What does a binder do with a phenylalanine that sits exposed on its target, surrounded by other greasy residues and with arginines not far away? The target here is a UspA domain-containing protein from Streptomyces, a member of the universal stress protein family. Every structure and every ranking below is computed; nothing has been measured, so whether any of these designs binds is unknown.

Target sequence: MHDHGGTARPHPGDGPVGGTGRIVVGVHGTLAGFAALGAAAREARATGRPLVAVHAWEPPEGEAAYMLRPDRAWIEHWHGEARARLARAFDDVFGGDPAGVVAVERRIVRDRPWRALCEAAARGEDRLVIGTRGGRRRGSTTRRVLAHAVCPVLTVPVPRLPRRYRGSIRRATVEDFLPGGAATA

Starting binder sequence: MTEKEELEELHRKLYNLIKEGYKKFGVENMPEEIQRNIDVFIDLFLMLIDQLAEIEGGEYHFNYQ

In silico complex, binder last:
């Protein structure tokens, strides 16, 4: 059971509490997610709060389809890819861990992004940072986070797939995976 | 073709392409350069999921068959 409720006080094994909440950020393993990570680190530094970076992942076909034909090697591969993506995000944004942040925790969670984030940012004094598009229409992760979050949510604009890539995607074949194949990406 | 229909087409293409890549080159012992090239397409695939979920106003429905 992953629920922290049900007692008057936290278990002794809970992490350190600095008297304030944590900065929890959702990180996709893409360049689009780097803006959210950078913003979260700046907030953590400015407030003296710990940073918790959460990368949620699912098998690429979705959990329902995966569970019809489970494949241990396949799922273990995607778990490894999730680890690599979070590591790459930190390397690319900070060259490692962000300077001046008191504590950094990296979490890989096999779950839907909104659920992983809301479970990580479970205290009212926490602050949740997610990458999203602003405006009237909100994405699924943003809408569900706002409906379920118990703390303030900061949204950071992220880039969308450029239209110029659509033709490249349509033309792509497995030959593009060979050395020298994916030059435009 | 509508914007949604175009993004769905691209999404299915990327899913099938990535799956074909792992089928052709294997999941374990994949050469690092090939994995890096596949990762470019995985990044695009994840961006499309976010865009499609945004258009749907909810969770994107996975139907890859």
């Amino acid at each position: 059971m992953h629920d922290h409720g049900g007692t008057a006080r936290p278990h002794p094994g809970d992490g350190p509490v600095g008297g304030t909440g944590r900065i929890v950020v959702g990180v996709h393993g893409t360049l689009a997610g780097f803006a959210a990570l950078g913003a979260a680190a700046r907030e953590a530094r400015a407030t003296g709060r710990p940073l918790v970076a959460v990368h949620a992942w699912e098998p690429p076909e979705g959990e329902a389809a995966y569970m019809l034909r489970p494949d241990r090697a396949w799922i273990e591969h995607w778990h490894g890819e999730a680890r690599a993506r979070l590591a790459r995000a930190f390397d690319d944004v900070f060259g490692g861990d962000p300077a001046g942040v008191v504590a950094v925790e990296r979490r890989i969670v096999r779950d839907r992004p909104w659920r992983a984030l809301c479970e990580a940012a479970a205290r009212g004094e926490d602050r949740l940072v997610i990458g999203t598009r602003g405006g009237r229409r909100r994405g699924s992760t943003t809408r569900r986070v706002l409906a379920h979050a118990v703390c303030p949510v900061l949204t950071v604009p992220v880039p969308r797939l450029p239209r110029r890539y659509r033709g490249s995607i349509r033309r792509a074949t497995v030959e593009d995976f060979l050395p020298g194949g994916a030059a435009t990406a | 073709m509508t914007e949604k229909e175009e993004l769905e087409e691209l999404h299915r293409k990327l899913y099938n392409l990535i799956k074909e890549g792992y089928k052709k080159f294997g999941v374990e012992n994949m050469p690092e350069e090939i994995q890096r090239n596949i990762d470019v397409f995985i990044d695009l695939f994840l961006m499309l999921i976010d865009q499609l979920a945004e258009i749907e106003g909810g969770e994107y429905h996975f139907n890859y068959q």

That phenylalanine is the target's F177. The starting binder, a 65-residue minibinder, presses L17 and F25 from helix 1 and I34, N37, I38 and F41 from helix 2 around it. Elsewhere, binder acids face target arginines: E3 and E6 meet R163 and R166, and D43 meets R85 and R88. Binder Y22 lies against the target's W74 and H77. Each mutant below is built from the best design so far, which at first is the starting design.

## Mutant 1: F41Y

Binder F41, on helix 2, rests against the target's A172, D176 and F177. The swap to tyrosine keeps the ring and adds a hydroxyl. Does the mutant score above or below its parent?

Prediction: the mutant outperforms the start in silico and becomes the best design so far. Y41 still lies against A172 and F177 but leaves D176. No new hydrogen bond appears, so the contacts don't explain the gain; perhaps the added polarity suits a partly exposed spot.

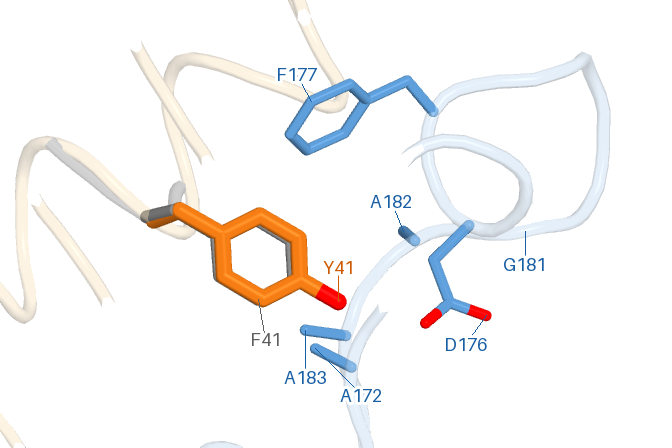
Close-up of F41Y, with the old side chain gray, the new one orange, and the target's A172, D176, F177, G181, A182 and A183 blue. Throughout, dashed lines are the polar contacts of just the one model drawn; some don't hold up in repeat predictions, and the text doesn't count them.

## Mutant 2: K13Y/Y22W/G57Y

On helix 1, K13 hydrogen-bonds to the backbone of target I169, R170 and A172, and Y22 touches W74, H77 and W78 while hydrogen-bonding to H77. In the loop after helix 2, the backbone of G57 hydrogen-bonds to R143. What happens when all three change?

Prediction: this mutant scores below the best design so far, which stays as it is. Y13 keeps the backbone bonds to R170 and A172, but W22 holds only W74, and Y57 makes just glancing contact near R143. Losing the polar link to H77 may hurt, though three swaps together can't be told apart.

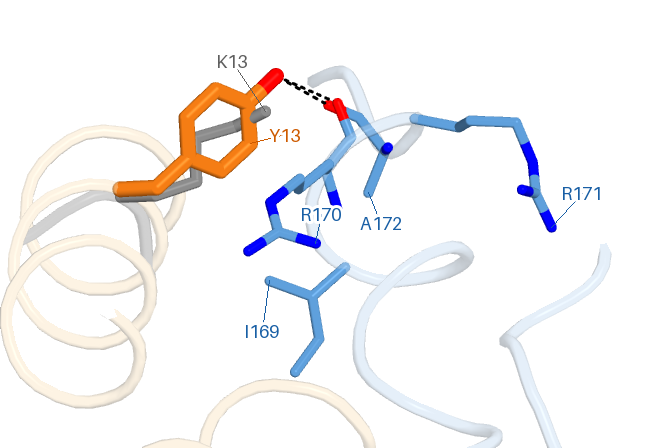
Close-up of K13Y, old side chain gray and new one orange, with the target's I169, R170, R171 and A172 in blue.

## Mutant 3: L48F

Binder L48, on helix 2, sits against the target's L161. Phenylalanine is also hydrophobic, but bulkier. Is the extra size useful here?

Prediction: by the score, the mutant is inferior, and the best design so far is kept. F48 reaches I169 as well as L161, yet the neighboring Q51 loses its contact with R160 and its hydrogen bond to the backbone of L161. The larger ring probably crowds that polar neighbor.

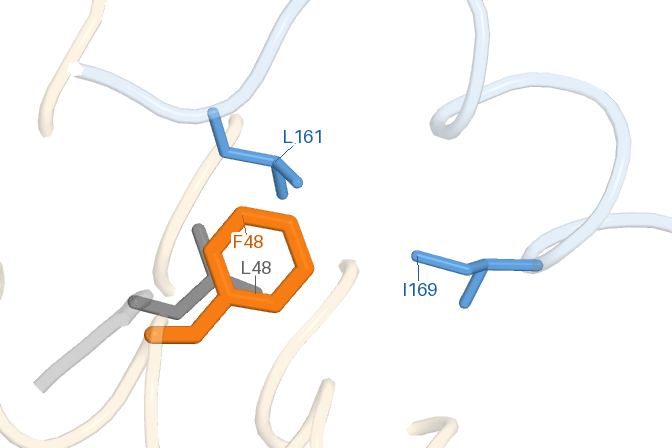
Close-up of L48F, old side chain gray and new one orange, beside the target's L161 and I169 in blue.

## Mutant 4: E56Q

E56 lies at the far end of helix 2 and makes no lasting contact with the target. The swap removes its negative charge and changes little else. Should a residue that touches nothing matter?

Prediction: it seems to, since the mutant underperforms in silico and isn't carried forward. Q56 touches nothing either, so the contacts don't explain the drop. One possibility is that a negative charge helps at a distance, given how many arginines the target shows.

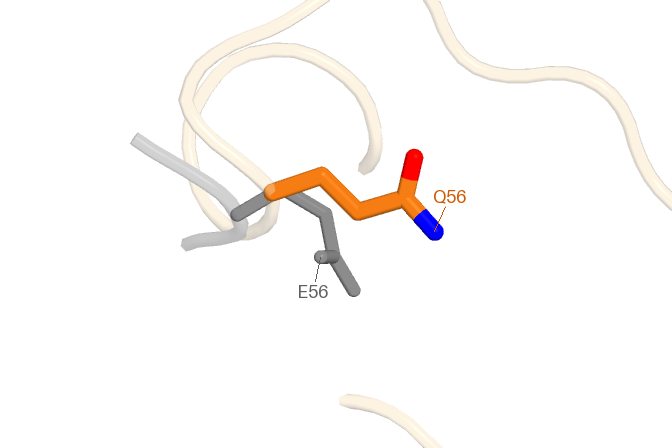
Close-up of E56Q, old side chain gray and new one orange, with no target residue close enough to be drawn.

## Mutant 5: I38L/L46F/Q51E

All three positions are on helix 2. I38 rests on F177, L46 on T30 and R85, and Q51 on R160 and L161, with a hydrogen bond to the backbone of L161. Where does this set of swaps leave the design?

Prediction: superior by the score, the mutant becomes the best design so far. L38 still meets F177, F46 trades T30 for W78, and E51 keeps its old contacts while adding a salt bridge to R133. An acid beside arginines is a likely help, but this mutant alone can't say which swap earns the gain.

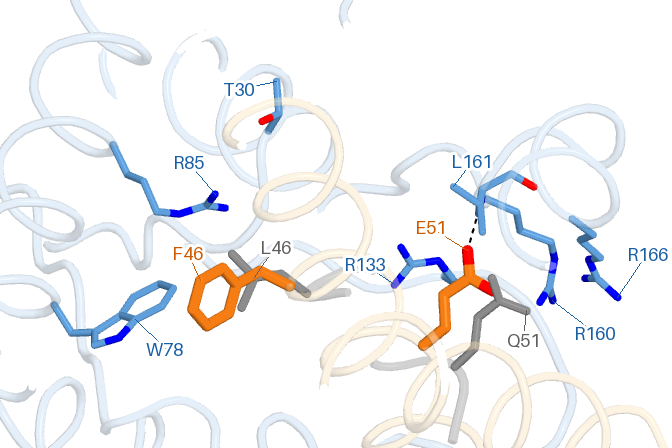
Close-up of Q51E and L46F, old side chains gray and new ones orange, with the target's T30, W78, R85, R133, R160, L161 and R166 in blue.

## Mutant 6: N37Q

N37, on helix 2, hydrogen-bonds to the backbone of target F177 and L178 and rests against F177. Glutamine carries the same amide on a chain one carbon longer. Can it do the same job?

Prediction: apparently not, as the mutant scores far below the best design so far, which is unchanged. Q37 still touches F177 but loses both backbone bonds, and nearby E33 leaves P179. The longer side chain probably puts the amide in the wrong place.

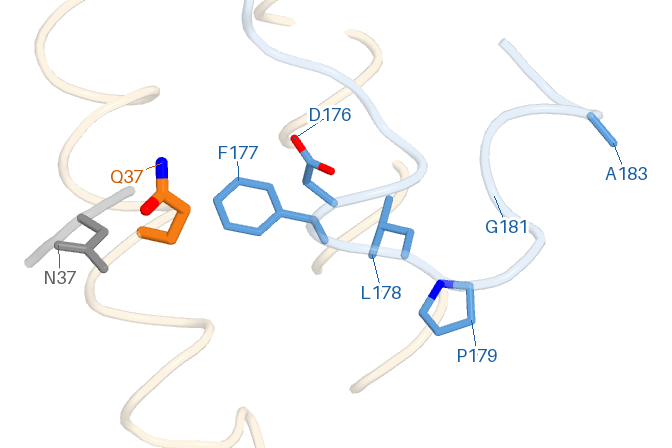
Close-up of N37Q, old side chain gray and new one orange, with the target's D176, F177, L178, P179, G181 and A183 in blue.

## Mutant 7: L44F

Binder L44, on helix 2, lies against the target's Y165 and I169. As at position 48, the swap puts phenylalanine in place of leucine. Does it fare the same way?

Prediction: here the mutant outperforms its parent in silico and is the new best design so far. F44 keeps Y165 and I169 and adds L161, while neighboring M47 gains A32 and R160. A larger hydrophobic side chain seems to fill this greasy patch better.

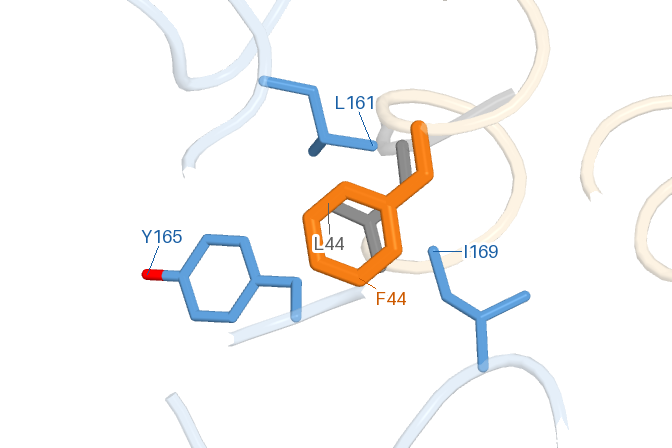
Close-up of L44F, old side chain gray and new one orange, among the target's L161, Y165 and I169 in blue.

## Mutant 8: Y22T

Y22, on helix 1, touches W74, H77 and W78 and hydrogen-bonds to H77. Threonine keeps a hydroxyl but has no ring. Is the hydroxyl enough?

Prediction: the mutant is inferior by a wide margin, so the best design so far stands. T22 still reaches W74 and H77, but the contact with W78 and the hydrogen bond are gone. Without an aromatic ring, the side chain is likely too small for this site.

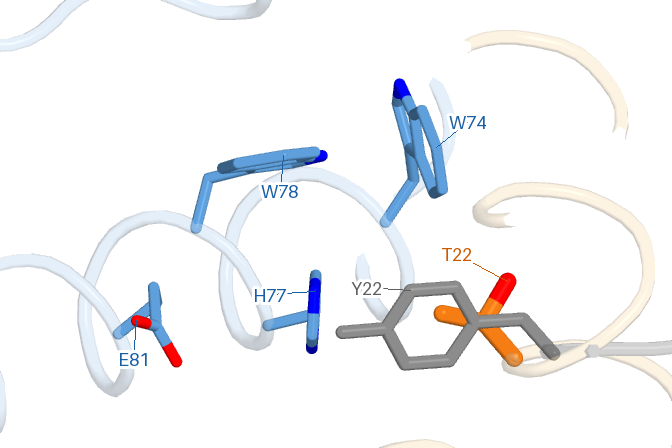
Close-up of Y22T, old side chain gray and new one orange, with the target's W74, H77, W78 and E81 in blue.

## Mutant 9: I42W

I42, on helix 2, sits against the target's W78 and R85. Tryptophan offers a much larger surface to meet another tryptophan. How does the trade turn out?

Prediction: the mutant scores far below the best design so far and is dropped. W42 keeps W78 and gains P60 but loses R85, and on the binder's loop V27 and E28 lose W74 and A73. The bulk is probably more than this spot can take.

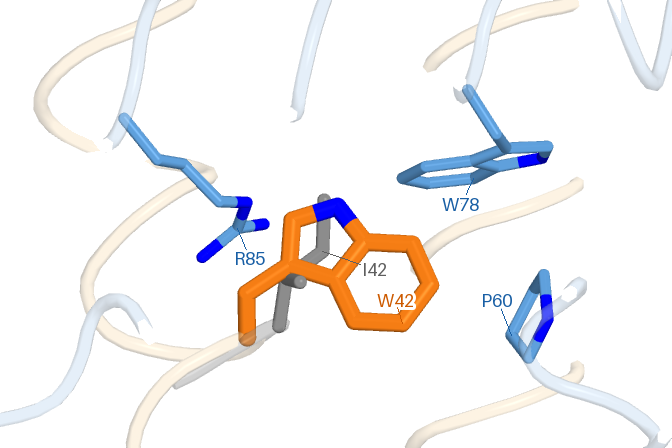
Close-up of I42W, old side chain gray and new one orange, with the target's P60, W78 and R85 in blue.

## Mutant 10: L38V/L48I/I55D

These swaps all fall on helix 2. L38 rests on F177, L48 on L161, and I55 only grazes R137. Two are mild hydrophobic changes, and the third brings in an acid. What is the net effect?

Prediction: the mutant underperforms badly in silico, leaving the best design so far in place. V38 and I48 keep their contacts and D55 even gains a salt bridge to R133, but D43 loses its own to R85. That lost charge pairing may contribute; the contacts don't fully explain the size of the drop or single out a swap.

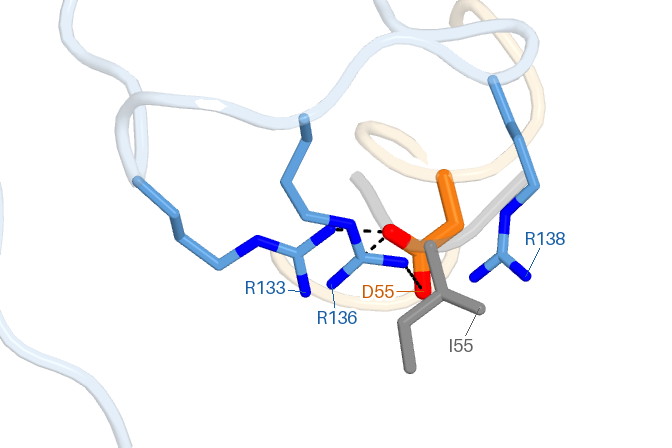
Close-up of I55D, with the old binder laid onto the new pose, old side chain gray, new one orange, and the target's R133, R136 and R138 blue.

## Mutant 11: E51Q

E51, on helix 2, lies against R133 and R160 and hydrogen-bonds to the backbone of L161. This swap restores the starting residue at that position alone. Is the acid needed?

Prediction: it appears to be, because the mutant falls far below the best design so far, which is retained. Q51 keeps R160 and the backbone bond but loses R133. A neutral side chain probably serves less well between two arginines.

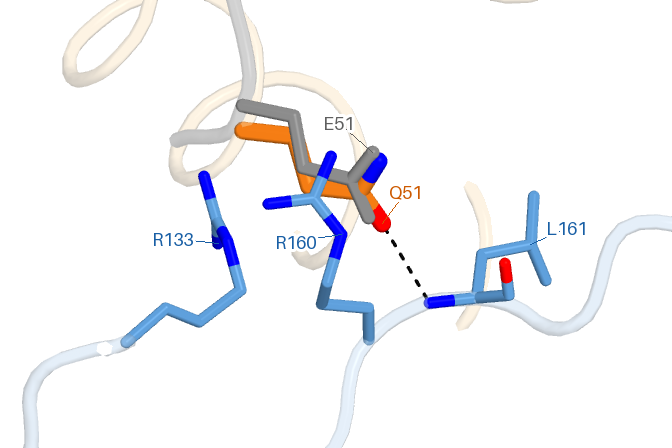
Close-up of E51Q, old side chain gray and new one orange, with the target's R133, R160 and L161 in blue.

## Mutant 12: E54N

One turn further along helix 2, E54 forms a salt bridge with R160. Asparagine is shorter and uncharged, but still polar. Can it make up for the acid?

Prediction: by the score, the mutant is far inferior and goes no further. N54 finds R133 and G139 and hydrogen-bonds to the backbone of G139, yet the salt bridge to R160 is gone. New polar contacts don't seem to replace the lost charge.

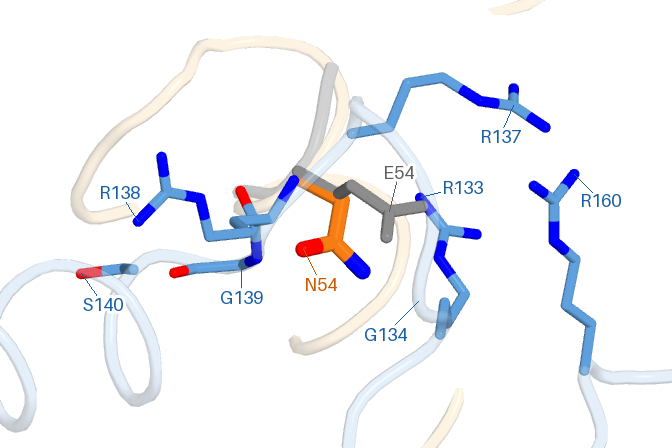
Close-up of E54N, old side chain gray and new one orange, with the target's R133, G134, R137, R138, G139, S140 and R160 in blue.

## Mutant 13: Y15F/Y22H/E54P

On helix 1, Y15 touches E61, and Y22 has its aromatic contacts and its bond to H77. On helix 2, E54 pairs with R160. What does changing all three do?

Prediction: the mutant scores far below the best design so far, which remains. F15 moves to P60 and W74, H22 keeps H77 but loses both tryptophans, and P54 touches only G139. The missing charge at 54 is a plausible cost, but the swaps can't be separated.

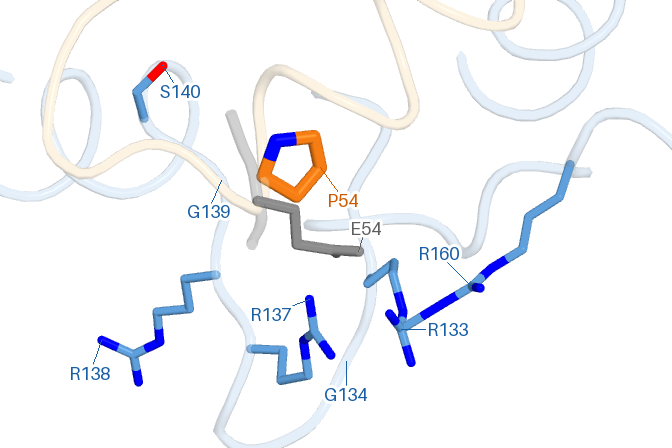
Close-up of E54P, old side chain gray and new one orange, with the target's R133, G134, R137, R138, G139, S140 and R160 in blue.

## Mutant 14: E28R/F44Q/G57A

E28, in the loop between the helices, rests on A73. F44 lies against L161, Y165 and I169, and G57 sits loosely near R137, R138 and R143. Where does this combination land?

Prediction: the mutant underperforms in silico, and the best design so far holds. R28 gains a salt bridge to E76, Q44 still touches the same three residues, and A57 touches none. A polar amide probably suits that greasy patch poorly, though the swaps came together.

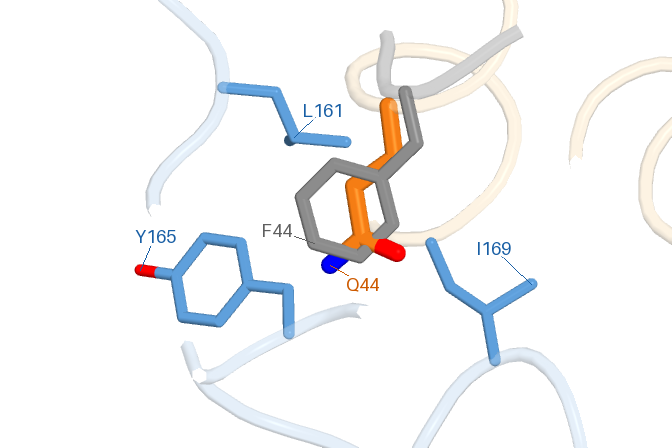
Close-up of F44Q, old side chain gray and new one orange, with the target's L161, Y165 and I169 in blue.

## Mutant 15: F44V

F44 is tested alone this time, against the same L161, Y165 and I169. Valine stays hydrophobic but is much smaller. Is greasiness enough?

Prediction: the mutant is inferior by the score and isn't kept. V44 holds only L161, and nearby M47 and D50 lose contacts too. The smaller side chain probably leaves the patch underfilled.

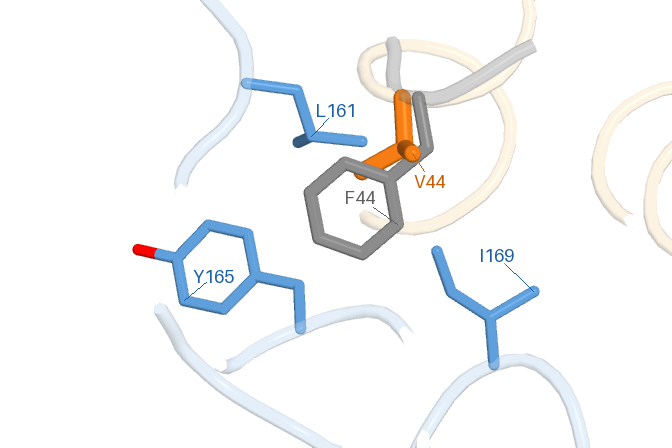
Close-up of F44V, old side chain gray and new one orange, with the target's L161, Y165 and I169 in blue.

## The final design

The overall best is mutant 7, which carries I38L, F41Y, L44F, L46F and Q51E. It scores far above the start in silico.

Final binder sequence: MTEKEELEELHRKLYNLIKEGYKKFGVENMPEEIQRNLDVYIDFFFMLIDELAEIEGGEYHFNYQ

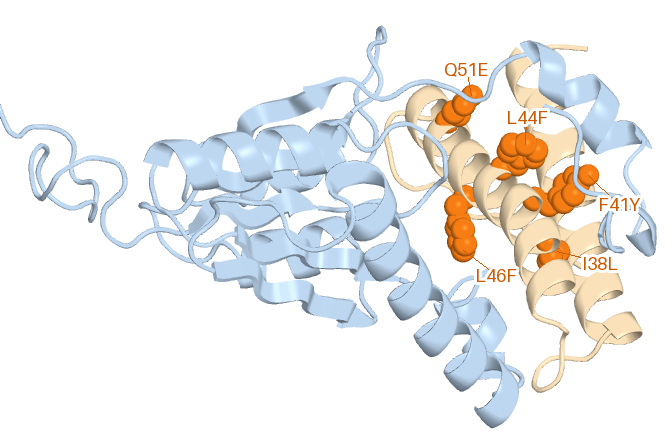
The whole final complex, target pale blue and binder pale orange, with the side chains that differ from the start shown as orange spheres.

## What this target wants from a binder

The predictions favor a binder whose second helix does much of the work. Around the target's F177, they favor asparagine at 37, whose reach to the backbone glutamine doesn't match, and tyrosine at 41. Against L161, Y165 and I169, they favor a large hydrophobic side chain at 44: phenylalanine ranks above leucine and valine, and glutamine does poorly in a mixed set. Size isn't welcome everywhere, however. Leucine at 48 beats phenylalanine, and isoleucine at 42 beats tryptophan.

Beside R133 and R160, the predictions favor glutamate at 51 and 54, and each loses heavily when swapped alone for a neutral residue. On helix 1, they favor tyrosine at 22, which combines a ring for W74 and W78 with a hydrogen bond to H77. Threonine fails there alone; tryptophan and histidine fail only in company, so the case against them is weaker.

Some lessons stay open. Leucine at 38 and phenylalanine at 46 arrive alongside the acid at 51, so their own value is unknown. The same holds for the losing swaps at 13, 15, 28, 55 and 57. What the predictions advise against is removing acids that face arginines, shrinking the aromatic at 22 or 44, and adding bulk at 42 or 48.